Substitutions in a nanobody against a PagR family repressor

The target was a PagR family transcriptional repressor from Bacillota, possibly a single domain of the protein. The binder was a nanobody (VHH) of 119 residues.

Target sequence: MENIKMNNLNDDELYVVNLAERLKAVSHPARLCIVKKLYINGECNVSYFTGCMDVSQSGISQHLSKLKDLGIVTARKQGTESYYSLVDENIIRLVKTFFTEGKDE

Starting nanobody: QVKLQESGGGLVQPGGSLRLSCASSVPISSFNRMGWYRQAPGKQRELVAGINDVGITNYADSVKGRFTISRDDAKNTVFLQMNSLTTEDTAVYYCNAQLVRDGELDQYWGQGTQVTVSS

Modelled complex:
Amino acid sequence: MENIKMNNLNDDELYVVNLAERLKAVSHPARLCIVKKLYINGECNVSYFTGCMDVSQSGISQHLSKLKDLGIVTARKQGTESYYSLVDENIIRLVKTFFTEGKDE
Amino acid sequence: QVKLQESGGGLVQPGGSLRLSCASSVPISSFNRMGWYRQAPGKQRELVAGINDVGITNYADSVKGRFTISRDDAKNTVFLQMNSLTTEDTAVYYCNAQLVRDGELDQYWGQGTQVTVSS
């Protein structure tokens, strides 16, 4: 596999690297389910995702942490609850494209 | 500069209906999501109903079957039809719009409209 040279990347090359990292992150079925639910329902807490691909609540929390670290979702705390929202424009566009096309038939 | 203006609030008897409107100074197609929130005295502001940019809706359990959110992109307006009102629906109702831009979630709020359900 070829290694990407990280220094001296121009703006277009940096965009490609960042987009590829985001696409890799959402290629996981549980994380894709999470971002789909956030797009459809808006802000959600962790318990809302427990039906995603039969993943445990601790597994859901780990997936949300990865999405947050990449800037795909943001979190706010209210008491002991954390509430998540989508904030990545490219991931929003991806989910809108692939999960609502059948609605327009 | 985004401006949201609510209308349609007022006094109504239990079992009655009201229709709230939220007019936007910019095309509502520019937002990722719009919705209605409410706040009763001494309580936290809570979601009532939301609608995303493809028309998918969601509702608080307490209003399902009684309230309907809709949007009219040509009029730049979001509506909340409120049927079978009870005194527990008494609150200030706020219009909300959400925009994702540059990795940030921006929210815009109207000033609110009072709904009072009283016999």
């Amino acid at each position: 596999m070829e290694n990407i040279k990280m220094n001296n990347l121009n703006d277009d090359e940096l965009y490609v690297v960042n987009l590829a990292e985001r696409l890799k992150a959402v290629s996981h079925p549980a994380r894709l389910c999470i971002v789909k639910k956030l797009y459809i329902n808006g802000e959600c807490n962790v318990s809302y995702f427990t039906g995603c691909m039969d993943v445990s609540q601790s597994g859901i929390s780990q997936h949300l942490s990865k999405l947050k670290d990449l800037g795909i979702v943001t979190a706010r705390k209210q008491g002991t609850e954390s509430y998540y929202s989508l904030v990545d424009e490219n991931i929003i566009r991806l989910v809108k494209t692939f999960f609502t096309e059948g609605k327009d038939e | 500069q985004v401006k949201l203006q609510e209308s349609g609030g007022g006094l109504v008897q239990p079992g009655g209906s009201l229709r709230l409107s939220c007019a936007s100074s910019v095309p509502i197609s520019s937002f990722n999501r719009m919705g209605w929130y409410r706040q009763a005295p001494g309580k936290q502001r809570e979601l009532v109903a939301g609608i995303n940019d493809v028309g998918i809706t969601n509702y608080a359990d307490s209003v399902k079957g009684r309230f309907t959110i809709s949007r009219d992109d040509a009029k730049n307006t979001v509506f909340l039809q409120m049927n079978s009102l009870t005194t527990e629906d008494t609150a200030v109702y706020y219009c909300n719009a959400q925009l994702v831009r540059d990795g940030e979630l921006d929210q815009y709020w109207g000033q609110g409209t009072q709904v009072t359900v009283s016999s």

Residues are numbered sequentially along each chain, not by an antibody scheme. The site on the target included helical residues such as Y39, I40, N41, I92, K96 and T100, the strand residue S85, and the loop residues G42, E43 and V87. At the start, the nanobody's CDR1 and CDR2 met the stretch from Y39 to G42, CDR2 also reached K96 and T100, and CDR3 lay against V87 and I92.

All structures and binding outcomes here came from a model, and none was measured. Each step made one substitution in the current lead, the best design up to that point, and was judged against it.

Step 1. V100N, in CDR3, was predicted to destabilize the complex severely. The binder's valine had rested against target V87 and I92, whereas the asparagine variant could not be placed with confidence. Asparagine is close to valine in size but polar, so the likely cost was an amide facing hydrocarbon side chains that offered no hydrogen bonds. The starting design remained the lead.

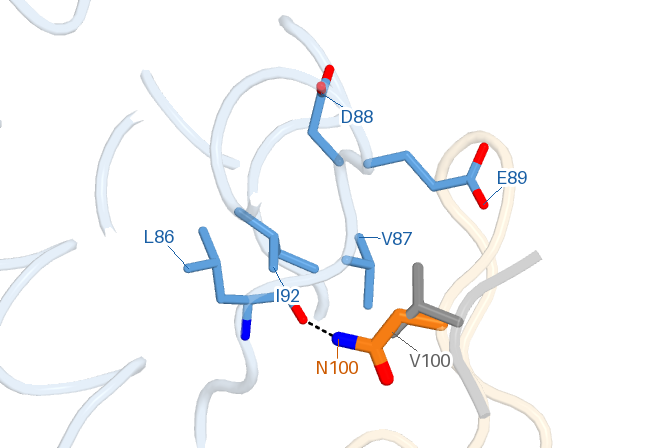
V100N near target V87, E89 and I92, with the old side chain gray, the new one orange and target residues blue. Dashes in these pictures mark polar contacts in a single prediction; a bond that most other predictions lack is treated as absent in the text.

Step 2. N52G, in CDR2, was strongly disfavored by the calculation and was dropped. The binder's asparagine had formed a hydrogen bond to the backbone of target Y39. Glycine has no side chain to supply that bond, and no reliable pose emerged, which suggested that the asparagine helped anchor the loop.

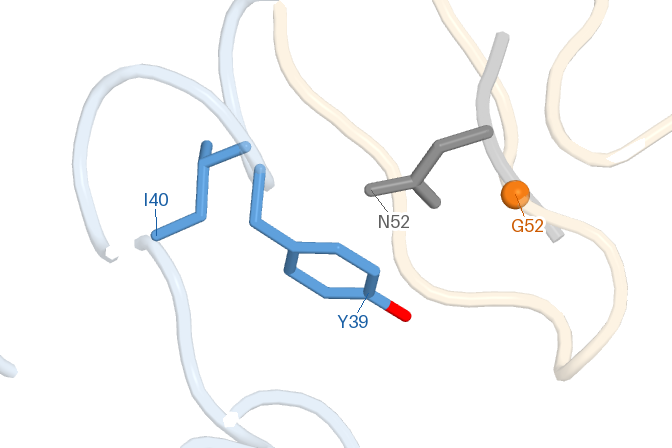
N52G beside target Y39 and I40.

Step 3. N32I, in CDR1, was predicted to be tolerated, with no real gain. The asparagine had only grazed target I92. Isoleucine lay against both Y39 and I92, and binder N52 gained packing on Y39. The extra contact did not translate into a better result, so the lead kept N32.

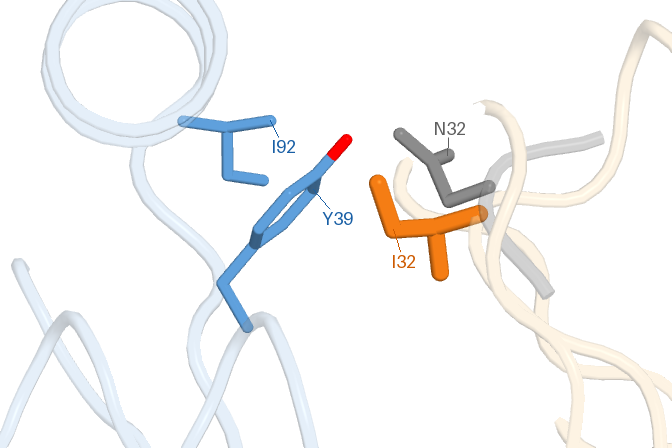
N32I with target Y39 and I92.

Step 4. V100F made the nanobody far less likely to bind, by the model. Valine's fit against target V87 and I92 gave way to an unresolved binding mode. Phenylalanine is hydrophobic too, so its bulk or shape was the probable obstacle. Together with the asparagine result, this implied that both size and polarity mattered here, and valine stayed.

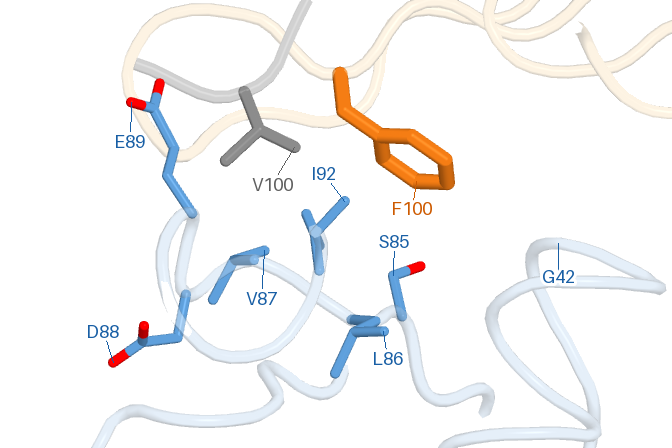
V100F among target S85, L86, V87 and I92.

Step 5. L105H, in CDR3, was predicted to bind worse and was not kept. Leucine had brushed target S85 and V87, and histidine settled more fully against S85. Elsewhere, however, binder R33 lost its hydrogen bond to the target Y39 backbone. A local gain may therefore have been paid for by a shift across the interface.

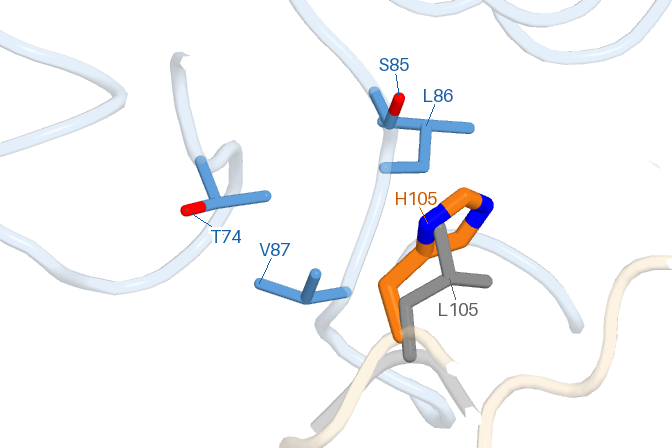
L105H near target T74, S85 and V87.

Step 6. D102G, in CDR3, left predicted binding about the same. The binder's aspartate had sat near target E89, another negative charge, while glycine made only marginal contact with it. Removing a like charge can relieve repulsion, but here the repulsion was perhaps weak, or glycine's flexibility offset the benefit. The lead was unchanged.

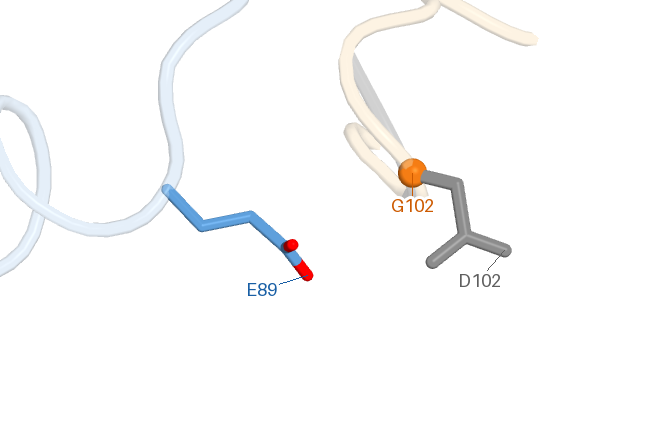
D102G next to target E89.

Step 7. N52Q was predicted to be highly damaging and was discarded. Glutamine carries the same amide that had bonded to the target Y39 backbone, only one methylene farther out, yet the model found no convincing arrangement of the complex. Backbone hydrogen bonds are demanding in distance and angle, so this CDR2 position seemed to require asparagine's exact reach.

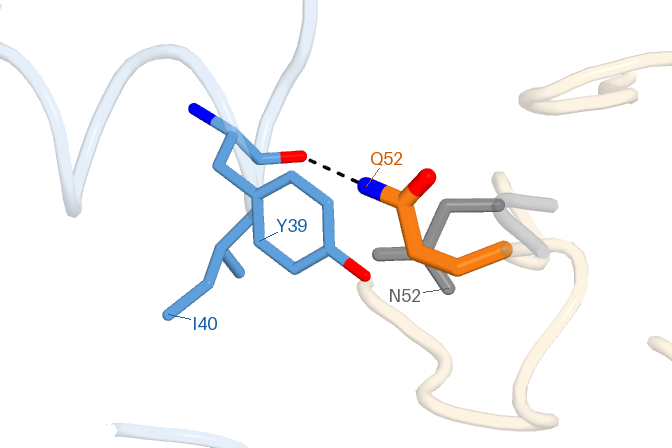
N52Q facing target Y39 and I40.

Step 8. L105P was predicted to bind much worse, and leucine was retained. Its light contacts with target S85 and V87 hardly accounted for the loss of any dependable pose. Proline restricts the backbone and lacks an amide hydrogen, so a distorted CDR3 was a plausible cause.

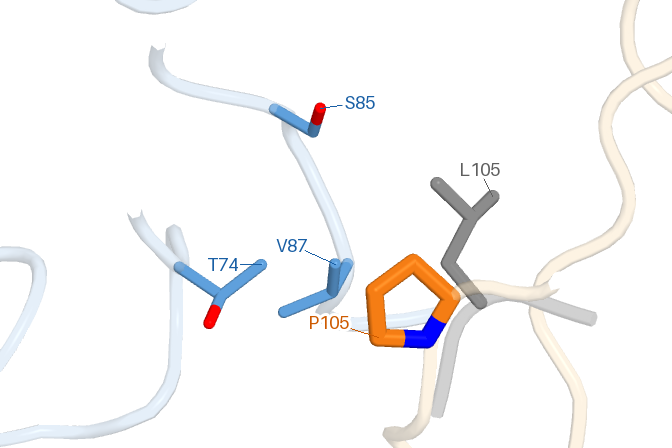
L105P beside target T74, S85 and V87.

Step 9. R33F, in CDR1, was predicted to stabilize the complex, and the variant became the current lead. Arginine had lain against target N41 and G42 while hydrogen bonding to the backbone of Y39 and I40. Phenylalanine gave up those bonds but kept the packing. CDR3 also engaged further: binder Q98 bonded to the backbone of target E43, Q107 bonded to E43, and L105 pressed against S85. A flat ring may have suited the backbone exposed at a glycine, letting the nanobody seat differently.

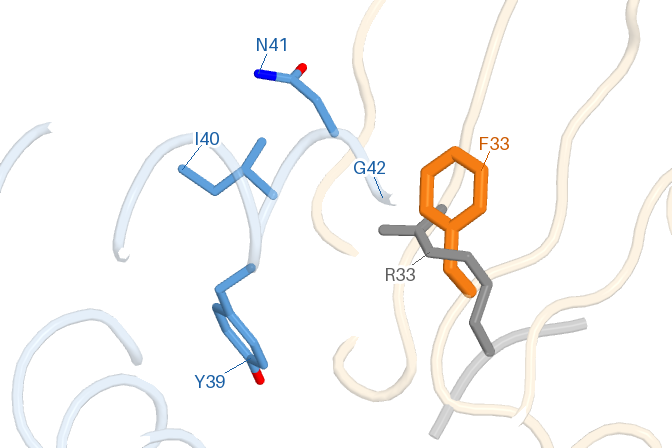
R33F against target Y39, I40, N41 and G42.

Step 10. E104K, in CDR3, was neutral by the calculation and was not carried forward. Glutamate and lysine each made only glancing contact with target V87. Since even a charge reversal mattered little, this binder side chain probably faced mostly solvent.

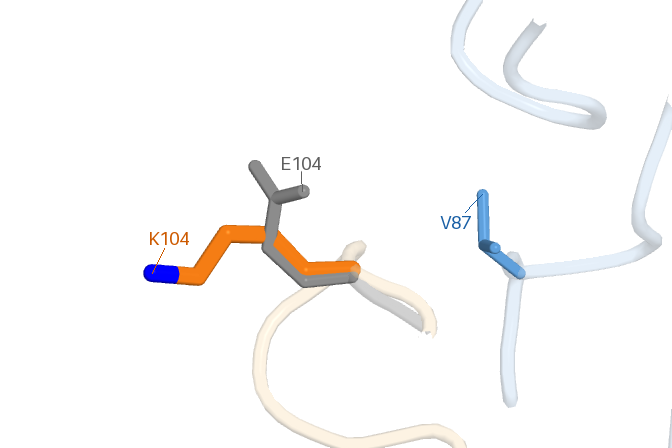
E104K near target V87.

Step 11. F33P was predicted to destabilize the complex greatly, so the lead kept phenylalanine. The ring had covered target N41 and G42, and with proline the binding geometry became uncertain. Proline offers much less surface and may also have strained the CDR1 backbone; this variant could not separate the two effects.

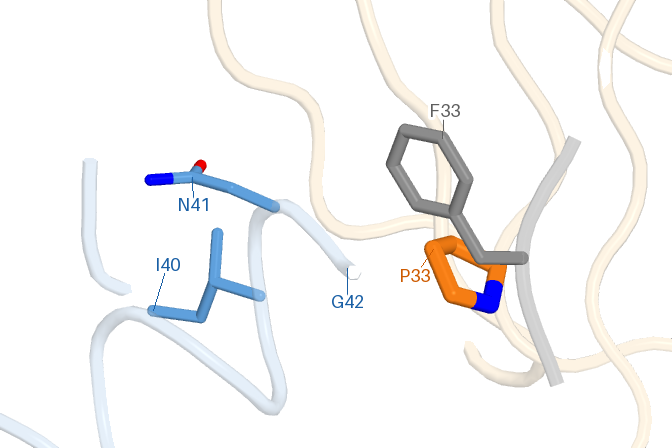
F33P beside target I40, N41 and G42.

Step 12. V54G, in CDR2, was predicted to be advantageous and joined R33F in the current lead. Valine had contacted target Y39, K96 and T100, whereas glycine made a hydrogen bond from its own backbone to Y39. Binder I56 now reached target T100, and binder D53 exchanged its salt bridge with K96 for packing against that residue. Removing the side chain probably let the loop approach more closely or turn more easily, outweighing the lost contacts.

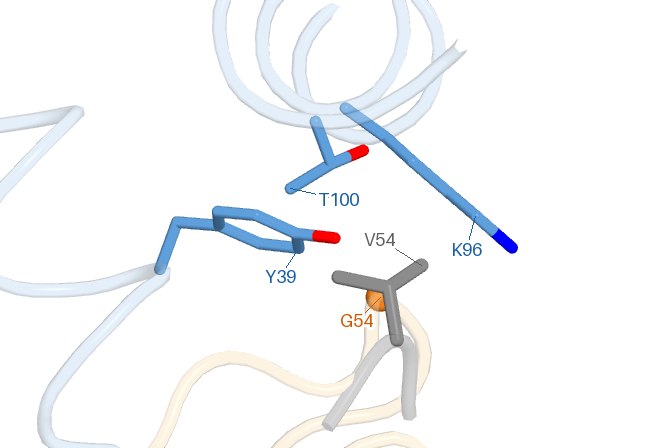
V54G with target Y39, K96 and T100.

Step 13. N52F was heavily disfavored by the calculation and was set aside. In the current lead, the binder's asparagine both packed against target Y39 and bonded to its backbone. Phenylalanine could not make that bond and probably crowded the space, and no trustworthy pose was obtained. Like glycine and glutamine, it failed to stand in for a short amide.

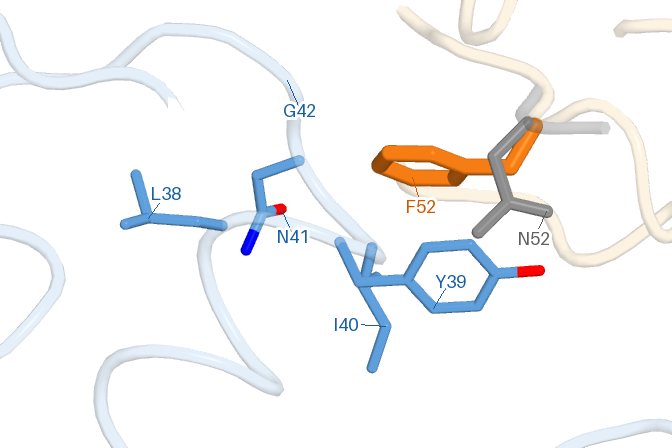
N52F, with the variant laid onto the earlier design's pose, near target Y39, I40 and N41.

Step 14. V100I was predicted to bind worse, though less drastically than the asparagine and phenylalanine variants had against their lead. Isoleucine preserved the packing on target V87 and I92, but binder D53 lost its packing on K96. Even one added carbon may have nudged the nanobody out of position, consistent with a snug space. Valine stayed.

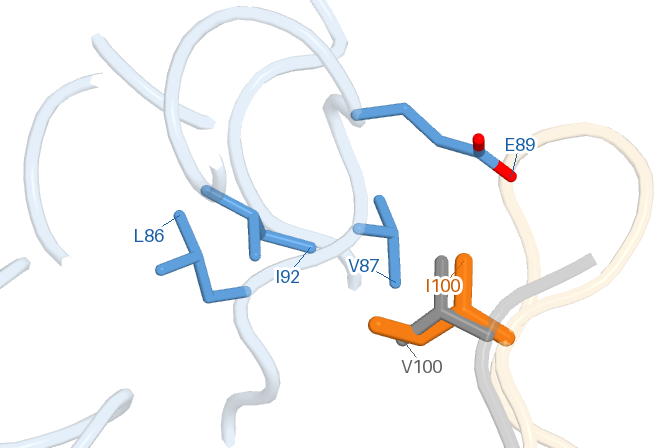
V100I against target L86, V87, E89 and I92.

Step 15. I56Y, in CDR2, made binding less likely, by the model, and was not adopted. Isoleucine had fitted against target I40 and T100. Tyrosine kept I40, left T100, and spread onto target Y39, F99, G102 and K103. The contacts gave no clear explanation, although the last two lay near the target's C terminus, which may be too mobile to reward packing.

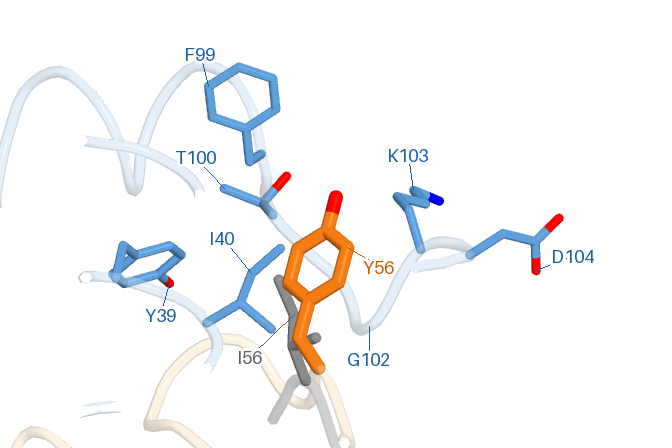
I56Y among target Y39, I40, F99, T100, G102 and K103.

Step 16. Q98R, in CDR3, was predicted to be damaging, and glutamine was kept. It had bonded to the backbone of target E43. Arginine instead packed against E43, formed a salt bridge with it and hydrogen bonded to S85, while framework residues Y37 and Q44 gained bonds to target E43 and Q78, respectively. However, binder L105 lost its packing on E43 and S85, and Q107 lost its bond to E43. The long side chain apparently displaced neighbors worth more than the new charge pair.

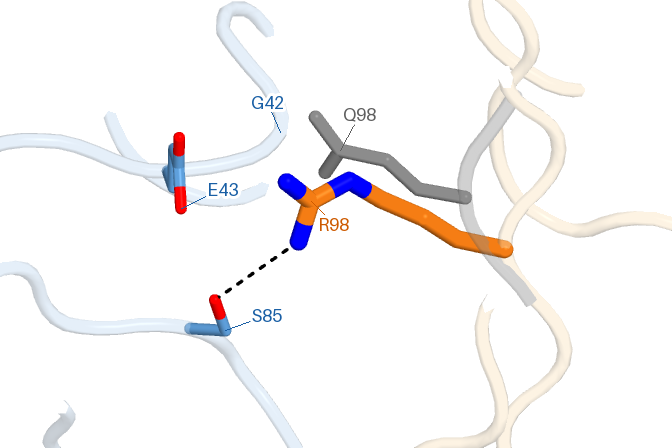
Q98R near target G42, E43 and S85.

Step 17. F33L was predicted to bind far worse and was rejected. Phenylalanine had spanned target N41 and G42, but leucine reached only N41. Hydrophobic character was evidently not enough at this CDR1 position. A branched side chain probably could not cover the glycine as a flat ring did.

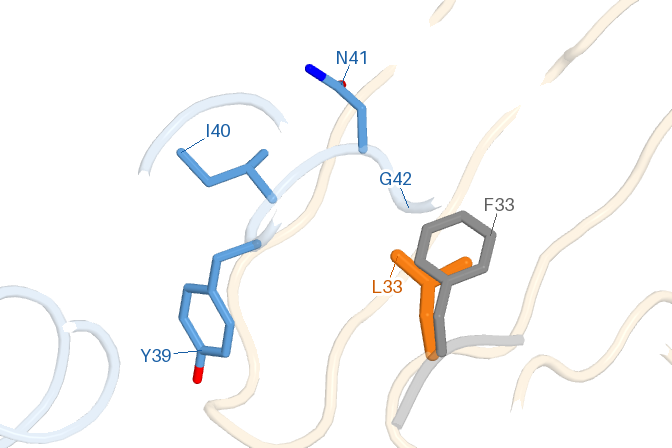
F33L beside target I40, N41 and G42.

Step 18. E104S was predicted to be tolerated, without improving on the current lead. Serine, like glutamate, scarcely met target V87. Negative, positive and small neutral side chains had now behaved alike, marking this binder position as peripheral. Glutamate remained.

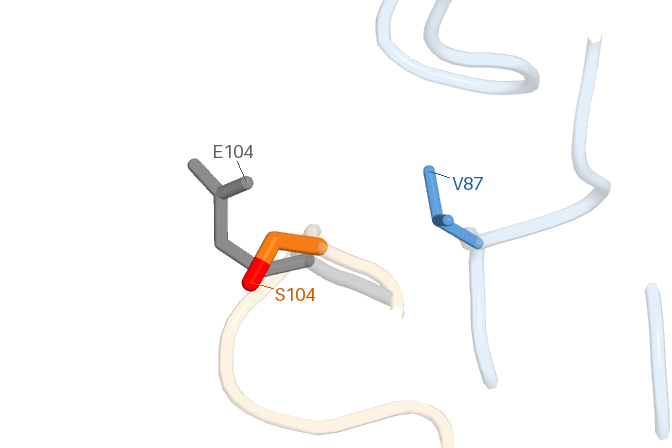
E104S next to target V87.

Step 19. F33W came out about level with the current lead in predicted binding, so it did not replace it. Tryptophan preserved the packing on target N41 and G42 and added a hydrogen bond to the I40 backbone. Binder N58 meanwhile lost its own bond to that backbone and bonded to N41 instead. This exchange may explain the lack of gain, and the result supported a preference for an aromatic ring.

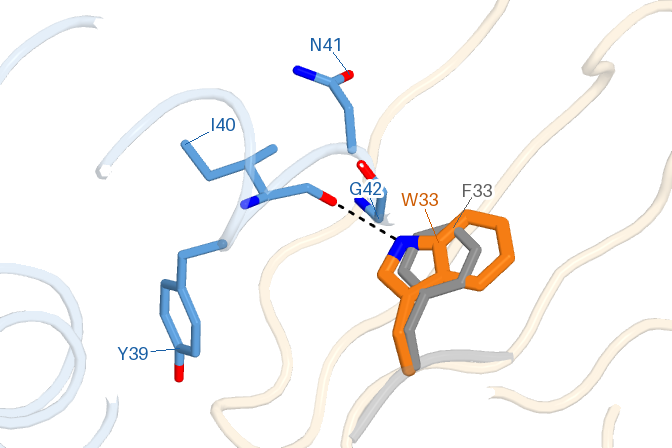
F33W against target Y39, I40, N41 and G42.

The best design overall was the lead from step 12, carrying R33F and V54G. It was predicted to bind far better than the starting nanobody, with moderate confidence in the modelled interface.

Final nanobody: QVKLQESGGGLVQPGGSLRLSCASSVPISSFNFMGWYRQAPGKQRELVAGINDGGITNYADSVKGRFTISRDDAKNTVFLQMNSLTTEDTAVYYCNAQLVRDGELDQYWGQGTQVTVSS

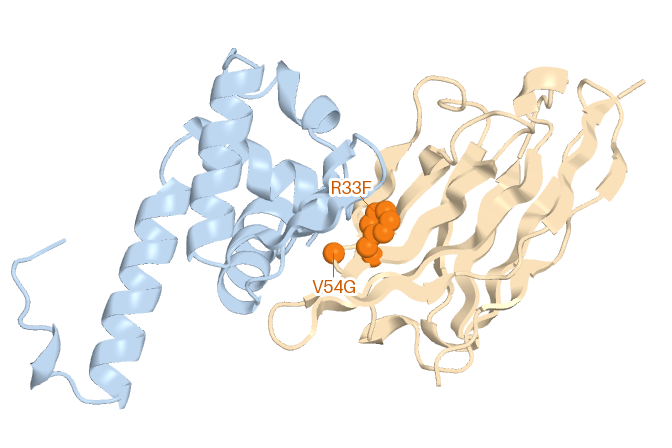
The whole final complex, with the target pale blue, the binder pale orange and the positions of R33F and V54G as orange spheres.

For this target, the predictions favored a close fit along target Y39 to G42. That meant an aromatic ring, phenylalanine or tryptophan, at binder position 33 over N41 and G42, and asparagine at 52 to bond with the Y39 backbone. Glycine was preferred to valine at 54, and isoleucine to tyrosine at 56, against target I40 and T100. Binder D53 and N58 added hydrogen bonds here but were never varied.

In CDR3, the predictions favored valine at binder position 100, small and hydrophobic against target V87 and I92. They also favored glutamine at 98 and leucine at 105, which together with Q107 engaged target E43 and S85. Binder positions 32, 102 and 104 were indifferent to the substitutions tried.

The choices to avoid, by the model, were proline at 33 or 105, leucine at 33, histidine at 105, arginine at 98, a polar or larger residue at 100, and any of the tested replacements for N52. Extra contacts or a new salt bridge did not ensure better predicted binding; side chains that fitted without displacing their neighbors appeared to matter more.